# Fitting a minibinder to an HxlR-type helix-turn-helix protein

The target was an actinomycete protein containing an HxlR-type helix-turn-helix domain, a fold commonly used to bind DNA. The site lay mainly on two of its helices and an adjoining loop, where a largely nonpolar surface ran beside a row of acidic residues.

Target sequence: MLQWQAEHVCSADQKSLTREILTRLGDKWTMLVVSTLAAGPQRFGSLLAQINGLSHRMLTVTLRALERDGLVSRTAYAEVPPRVEYELTPLGGTLIEIVGTVIDWVDGHQGEVRENRAAFDA

Starting binder, a helical design of 90 residues: SEEEEKQVRQYLKELKEIIRILKEDKNASARTVSRGFILLMASLMHYIKRVAAGKVDPATEELWNLIKELNRLAREALRRYKARQAAAAQ

The predicted pose of the binder on its target:
């Protein structure tokens, strides 16, 4: 019973996790928050100020999801009042490169794609 | 719409400014580098929206050209920033 339930839960959890990650990567606020953190740690108020149209609630939800997925780390410094900073993990940093690579691919290959389409349509 | 045309003009203005800053300052601060990536992502999303709406005009073409240029400059600026961080930590 317990072994079957564990195996079943793990399989279902992996399928659901893949969908959740892909959905999150397509989320506007997720990618804007990731981009804002590109060059180092920032406080909540700084993130909120830099992303036009982002609400406090939406930033809270976005940061928690990113932290849960290991894309962002949260550090609380023992100060009065406490200072909290958010930073991309190494895994989170790889997303910056993925976007840049997609732009490079389009720029570098659109001519070849155009030529291939012309040949196919001939 | 009139609102979308105002938005694209604003993106073009901001992209030109950040590109100028990144070309002139090879030691861009973390804040400047991050602003570059914010504008890159936001302008890319706006570009895709315009193309999906069928906009084939000079503003859309200029937007793409600036996005390509910022992509190269922001990534190089980040590389340089991280190299300075690593050197300072020694």
């Amino acid at each position: 019973m317990l072994q079957w339930q564990a195996e079943h839960v793990c399989s279902a959890d992996q399928k659901s996790l893949t969908r959740e990650i892909l959905t999150r990567l397509g989320d506007k606020w997720t990618m804007l928050v990731v981009s804002t953190l590109a060059a180092g740690p920032q406080r909540f108020g700084s993130l909120l100020a830099q992303i036009n149209g982002l609400s406090h609630r939406m930033l809270t939800v976005t940061l928690r999801a990113l932290e849960r997925d290991g894309l962002v780390s949260r550090t609380a410094y023992a100060e009065v009042p406490p200072r909290v900073e958010y930073e991309l993990t190494p895994l989170g940093g790889t997303l910056i490169e993925i976007v840049g690579t997609v732009i490079d691919w389009v720029d570098g290959h659109q001519g070849e794609v155009r030529e291939n389409r012309a040949a196919f349509d001939a | 719409s009139e609102e979308e045309e105002k938005q694209v003009r604003q993106y073009l203005k901001e992209l030109k400014e950040i590109i100028r800053i990144l070309k002139e300052d090879k030691n861009a601060s973390a804040r400047t580098v991050s602003r570059g990536f914010i504008l890159l992502m936001a302008s890319l999303m706006h570009y895709i929206k315009r193309v999906a709406a069928g906009k084939v005009d000079p503003a859309t073409e200029e937007l793409w050209n600036l996005i390509k240029e910022l992509n190269r400059l922001a990534r190089e600026a980040l590389r340089r920033y991280k190299a300075r961080q690593a050197a300072a930590a020694q």

The binder's second helix lay along the target's K28 to A39 stretch and reached across to I96, V99 and I103. Its third helix faced the target's E97 to D107 stretch and extended to A39. In each trial, a script made one or more substitutions in the running best, and the variant was compared with that design. All structures and effects on binding came from computation, not from experiment.

## The acidic edge and the loop

Trial 1 made the substitution R75Y in the third helix. The arginine had formed salt bridges with the target's E97 and D104 and a hydrogen bond to the backbone of G100. The change was predicted to destabilize the complex and was dropped. Tyrosine lay against the target's I96 and G100 and hydrogen-bonded to both backbones, but these contacts apparently could not replace a positive charge between two acids.

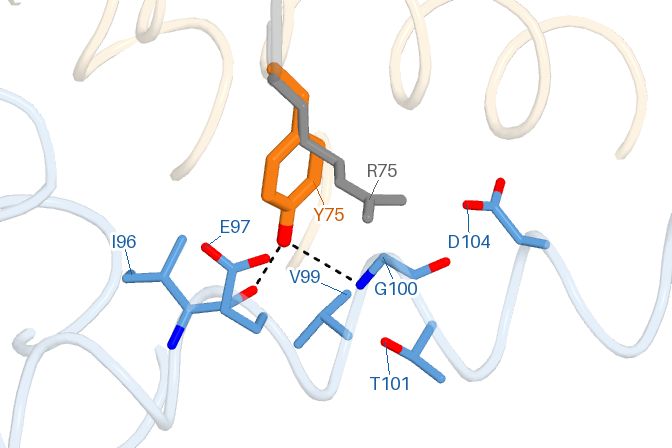
R75Y near target E97, G100 and D104, with the old side chain gray, the new one orange and target residues blue. The close-ups each come from a single predicted structure, whose polar contacts are dashed; the discussion ignores those that don't recur across predictions.

Trial 2 tested A30K in the second helix, where alanine had only grazed the target's A39. Predicted stability was essentially unchanged, so the starting design stayed. Lysine reached the target's A39 and G40 and hydrogen-bonded to the P41 backbone, while binder S34 and M45 gained contacts with target Q42 and M31, respectively. The added contacts brought no clear benefit.

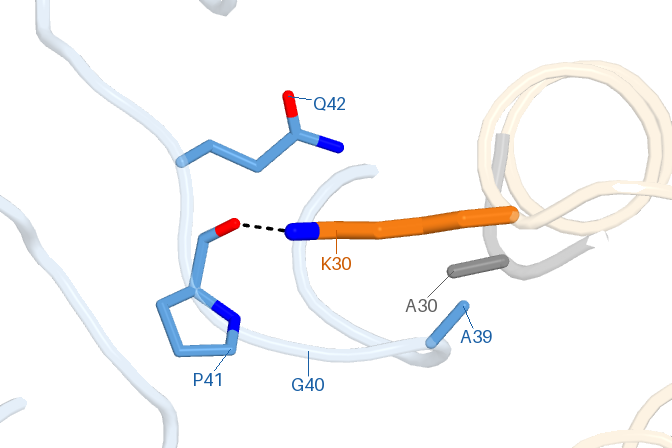
A30K beside target A39, G40, P41 and Q42.

Trial 3, K68Y+R75Y, replaced the lysine that paired with the target's D107 and the arginine that paired with E97 and D104. By the model, this variant was far less likely to bind, and it was discarded. It could not be placed reliably on the target, so its contacts were unknown. Removing both positive charges opposite the acidic edge was a plausible cause.

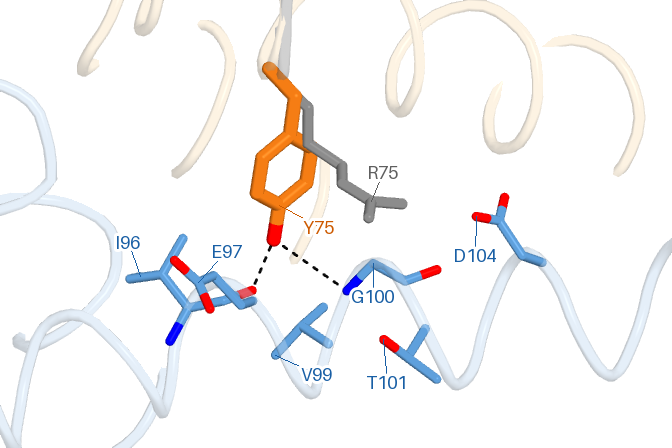
R75Y with target I96, E97, G100 and D104.

## Along the second helix

Trial 4 introduced I38E+M45Q. Binder I38 had rested against the target's T36 and Q50, and M45 against its K28. The pair was predicted to stabilize the complex and became the running best. Glutamate kept only the T36 contact, while glutamine touched the target's K28 and L32 and hydrogen-bonded to the K28 backbone. Binder M41 also gained contact with target S35. The new hydrogen bond may have helped, although this trial did not separate the substitutions.

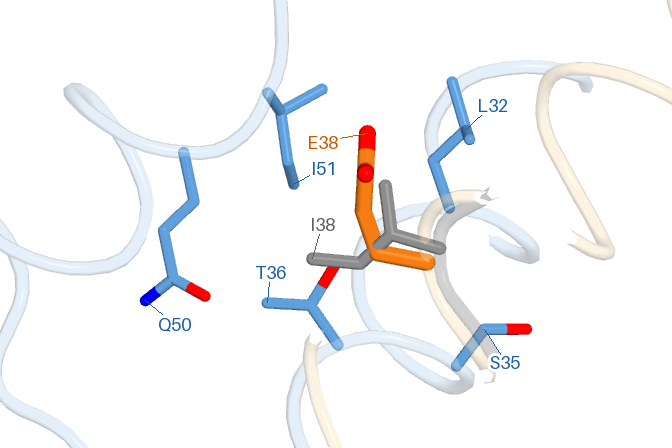
I38E near target T36 and Q50.

In trial 5, S34T+E38I changed a serine that hydrogen-bonded to the backbone of target T36 and A39, and a glutamate that touched T36. The result was more likely to bind, by the model, and was carried forward with Q45 still in place. Threonine sat against T36 without the serine's hydrogen bonds, isoleucine recovered target Q50, and Q45 lost its contact with target L32. Better packing by the two branched side chains may have outweighed those losses.

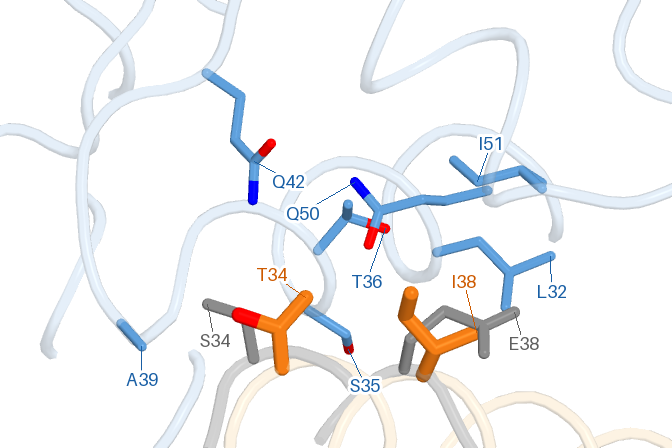
S34T+E38I facing target T36, A39 and Q50.

## The ends of the interface

Trial 6 tried K68E+Y81L in the third helix. K68 had formed the salt bridge with target D107, while Y81 had brushed target A39. The model rated the variant less likely to bind, and it was set aside. Leucine made similarly light contact, but glutamate placed a negative charge next to D107. Repulsion in place of attraction seemed the likelier explanation.

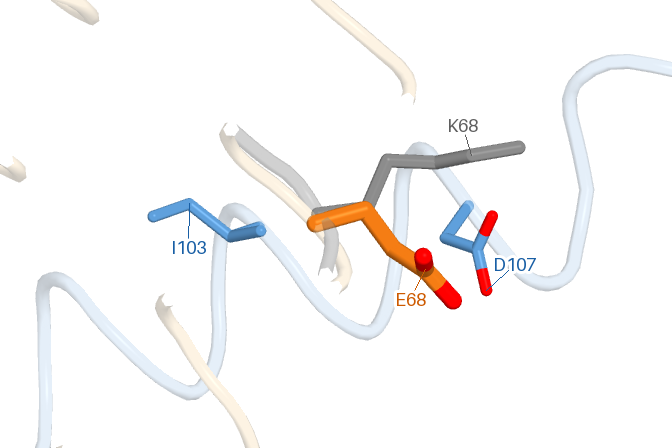
K68E beside target I103 and D107.

Trial 7 made Q45M alone, replacing the glutamine that touched target K28 and hydrogen-bonded to its backbone. This reversal was predicted to destabilize the complex, so Q45 stayed. Methionine contacted the target's K28 and M31 but had no amide to donate a hydrogen bond. The comparison isolated position 45 and suggested that the polar link was worth more than extra nonpolar contact.

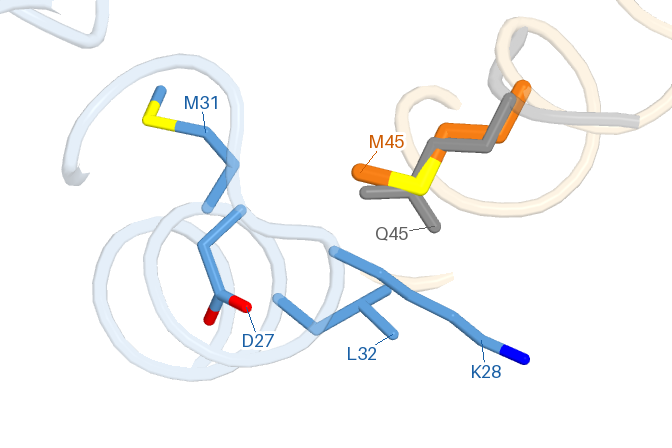
Q45M near target K28, M31 and L32.

Trial 8, V33I, enlarged a binder valine that leaned on the target's A39. The variant was about as likely to bind, by the model, and valine was retained. Isoleucine touched the same alanine, its extra carbon finding no new partner.

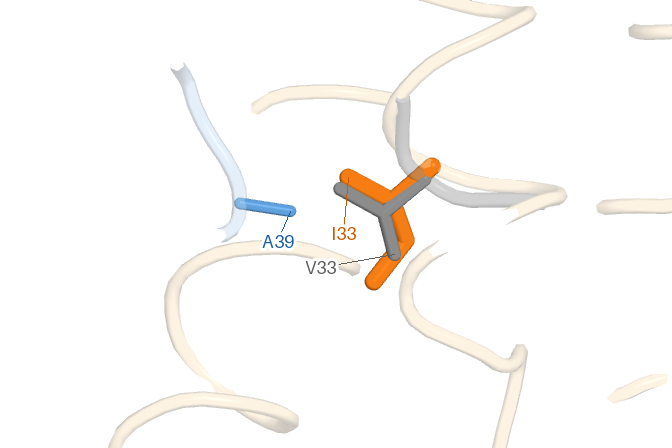
V33I next to target A39.

## The nonpolar center and its neighbors

Trial 9 applied F37I+M41L to the middle of the second helix. F37 had nestled against the target's S35, A38 and I96, and M41 against M31, L32, S35 and V99. The substitutions were predicted to destabilize the complex greatly and were rejected. Isoleucine kept the ring's partners, but leucine lost L32 and S35, and binder I38 traded target Q50 for S35. The shorter, branched side chains probably filled this surface less well, though either could have been responsible.

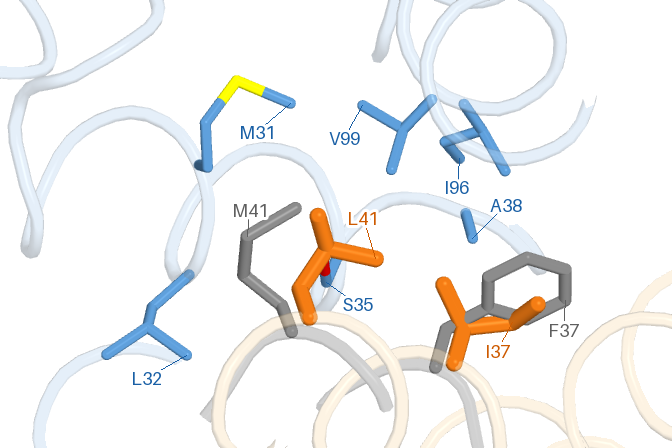
F37I+M41L among target M31, L32, S35, A38, I96 and V99.

Trial 10, F37Y+L78F, altered that same phenylalanine and a third-helix leucine that touched target A39. Binding became far less likely, by the model, and the running best stood. Tyrosine retained the target's S35, A38 and I96, while F78 left A39 and only skimmed A38. Added bulk may have crowded this region, but the trial could not assign the loss to either position.

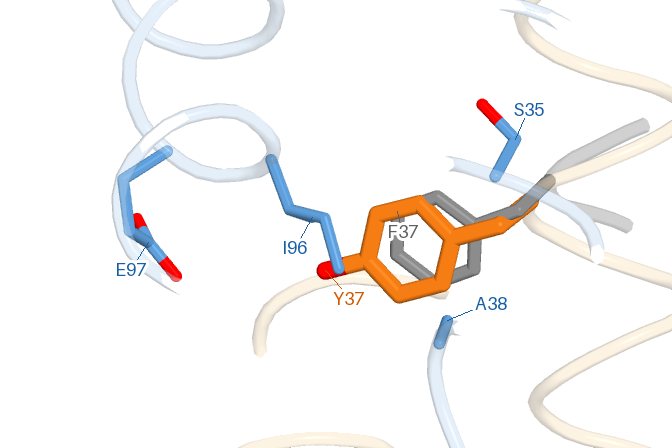
F37Y near target S35, A38 and I96.

Trial 11 tested T34G+R75K. T34 had sat against target T36, and R75 had linked the target's E97, D104 and G100. A large destabilization was predicted, and neither substitution was kept. Glycine made only faint contact with target S35 and A39, while lysine held just the D104 salt bridge. Lysine lacks arginine's broad hydrogen-bonding head, and glycine offers little packing and tends to weaken helices, so both may have contributed.

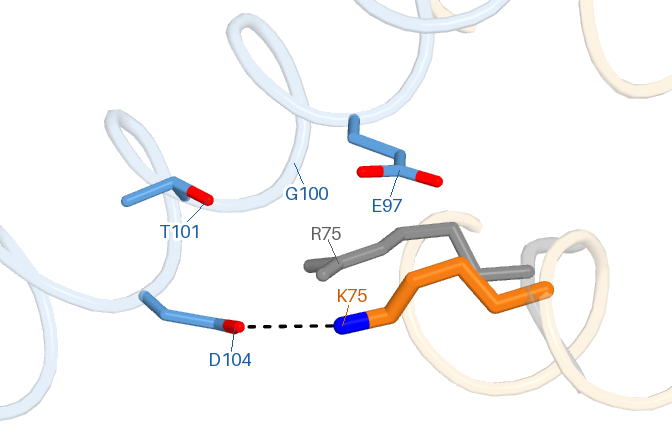
R75K opposite target E97, G100 and D104.

Trial 12 made L78F by itself, replacing the leucine that rested on target A39. This was predicted to destabilize the complex severely, and leucine stayed. The ring contacted target A38 instead, suggesting that it could not fit the leucine's space. Because L78F alone produced a large loss, trial 10 said little about tyrosine at binder position 37.

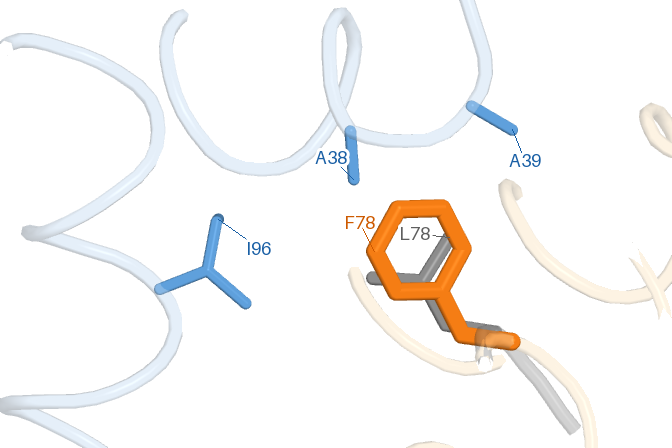
L78F beside target A38, A39 and I96.

## Across both target helices

In trial 13, Q45F+N71I exchanged two amides for nonpolar side chains. Q45 had hydrogen-bonded to the target's K28 backbone, and N71 to its G100 backbone and D104. The variant was much less likely to bind, by the model, and was dropped. Phenylalanine spread over target G26, D27, K28 and M31, and isoleucine touched G100 and I103. The amide hydrogen bonds vanished, as did the one from binder R75 to G100, and broader packing apparently did not compensate.

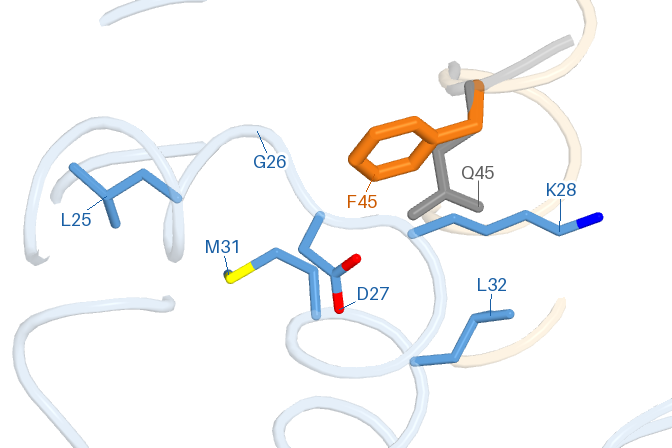
Q45F near target G26, D27, K28 and M31.

Trial 14 combined M41F+Q45M, changing the methionine that spanned target M31, L32, S35 and V99 and the glutamine bonded to K28. The pair was predicted to destabilize the complex strongly and was not adopted. F41 reached only M31 and L32, and M45 touched K28 without a hydrogen bond. The loss exceeded that from Q45M alone, suggesting that a rigid ring followed this surface less well than flexible methionine.

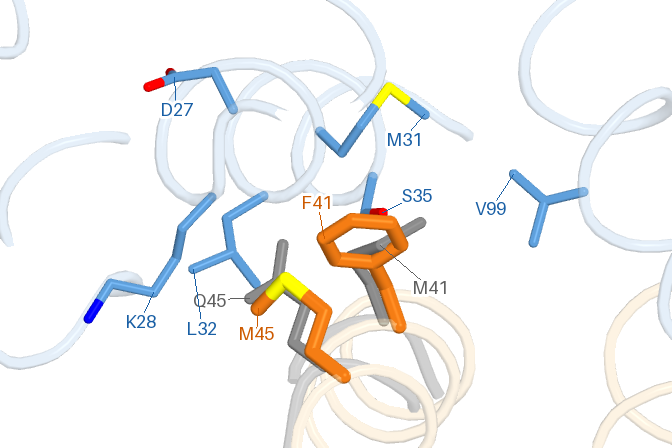
M41F+Q45M with target K28, M31, L32, S35 and V99.

Trial 15, F37V+W64N, replaced two aromatic residues. F37 had contacted the target's S35, A38 and I96, and W64 had covered I103 and V106. By the model, binding was far less likely, so both rings were retained. No dependable bound arrangement emerged from which to read new contacts. Losing so much nonpolar surface on both binder helices was a reasonable explanation.

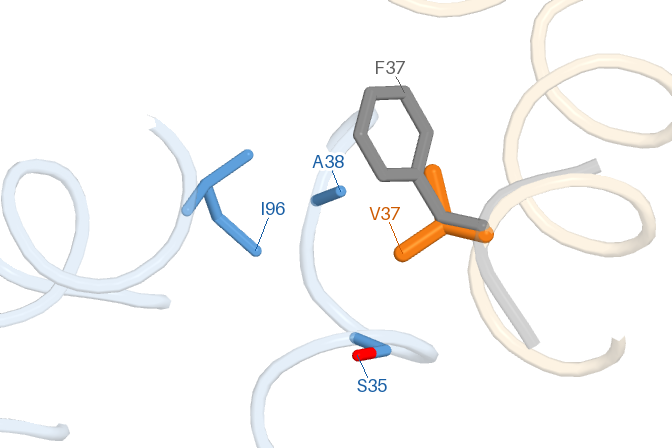
F37V near target S35, A38 and I96, with the variant laid onto the earlier design's pose.

Trial 16 tested Q10E+Q45M. Q10, in the binder's first helix, had no lasting contact with the target, whereas Q45 held the target's K28 backbone. The combination was predicted to destabilize the complex and was discarded. E10 likewise found no consistent partner, and M45 touched target K28 and M31 without the hydrogen bond. Given trial 7, Q45M was probably enough to explain the result.

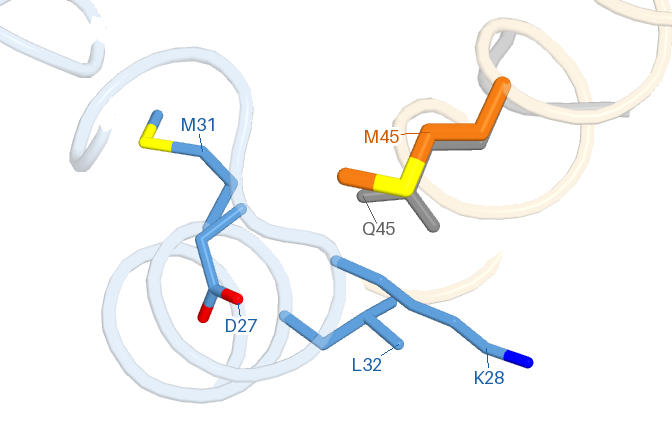
Q45M alongside target D27, K28, M31 and L32.

## Around the target's T36 and loop

Trial 17 made T34S+F37V, trimming the threonine on target T36 and the phenylalanine on S35, A38 and I96. The model rated this design far less likely to bind, leaving the running best unchanged. Serine only brushed the target's S35, T36 and A39. Valine kept the ring's partners, and binder I38 and L78 gained target S35 and A38, respectively. The smaller side chains probably buried less surface, even where their neighbors stayed the same.

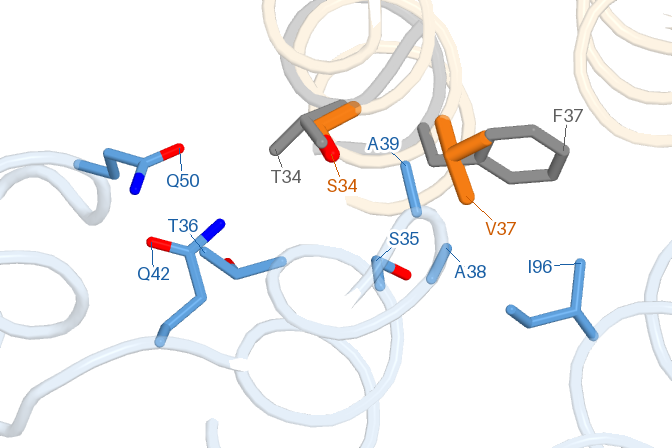
T34S+F37V facing target S35, T36, A38, A39 and I96.

Trial 18 returned to A30K, now in a binder carrying T34 and Q45, where alanine still made only slight contact with target A39. This time the substitution was predicted to stabilize the complex, giving a new running best. Lysine again lay along the target's A39 and G40 and hydrogen-bonded to the P41 backbone, plausibly securing the loop. These contacts matched those in trial 2, so they did not explain the different outcome.

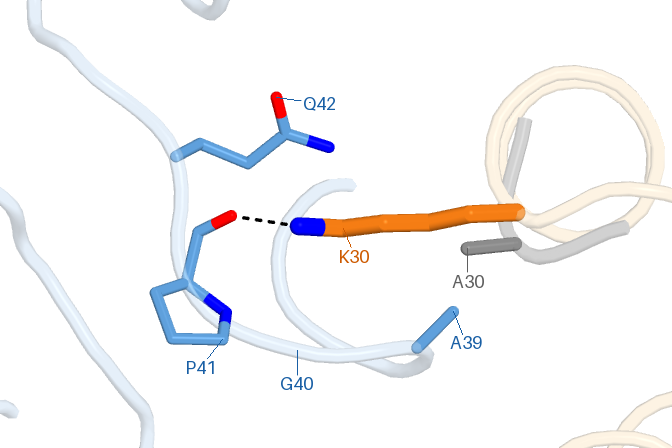
A30K with target A39, G40, P41 and Q42.

Trial 19 introduced T34V+A42L. Binder T34 had packed against target T36, and binder A42 had scarcely reached target L32. The variant was less likely to bind, by the model, and was not kept. Valine preserved the T36 contact and leucine made fuller contact with L32, so the contacts offered no clear reason. Either losing the hydroxyl or adding the leucine's bulk could have mattered.

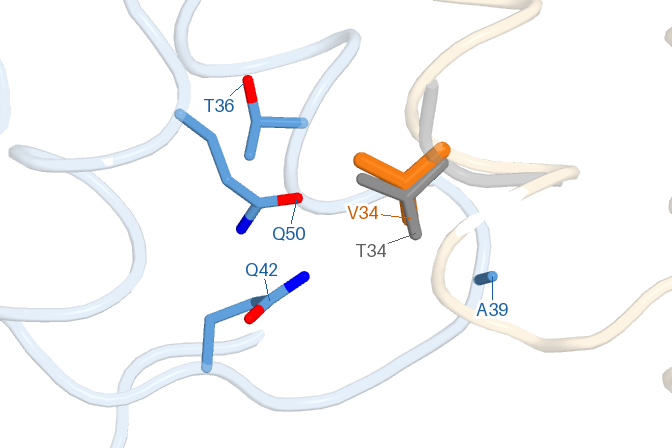
T34V near target T36, A39, Q42 and Q50.

## The whole interface

The best design overall came from trial 18 and carried A30K+S34T+M45Q relative to the start. By the model, it was far more likely to bind than the starting design, and its interface was predicted with confidence.

Final sequence: SEEEEKQVRQYLKELKEIIRILKEDKNASKRTVTRGFILLMASLQHYIKRVAAGKVDPATEELWNLIKELNRLAREALRRYKARQAAAAQ

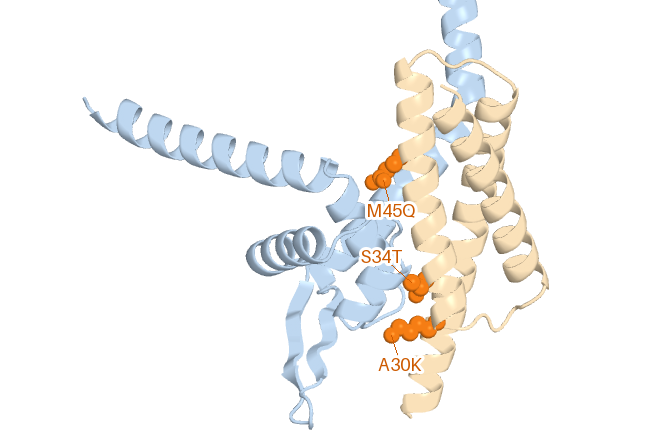
The final complex, with the target pale blue, the binder pale orange and side chains that differ from the start as orange spheres.

The predictions favored a closely fitted nonpolar center, with binder F37 against target S35, A38 and I96, flexible M41 across M31, L32, S35 and V99, and L78 against A39. Binder I38, L40, L44 and W64 extended this packing, though none was tested alone. Phenylalanine at position 78 was strongly disfavored, as was every paired substitution that changed F37 or M41.

Around that center, the predictions favored specific polar partners. Binder K68 and R75 supplied positive charge opposite the target's D107, E97 and D104, while the amides of Q45 and N71 bonded to the target backbone at K28 and G100. Near the loop, the preferred combination had threonine at binder position 34 and lysine at 30, whose benefit appeared only with T34 and Q45 present. By the model, the changes to avoid were removing or reversing charge along the acidic edge, exchanging backbone-binding amides for nonpolar groups, and shrinking or crowding the center.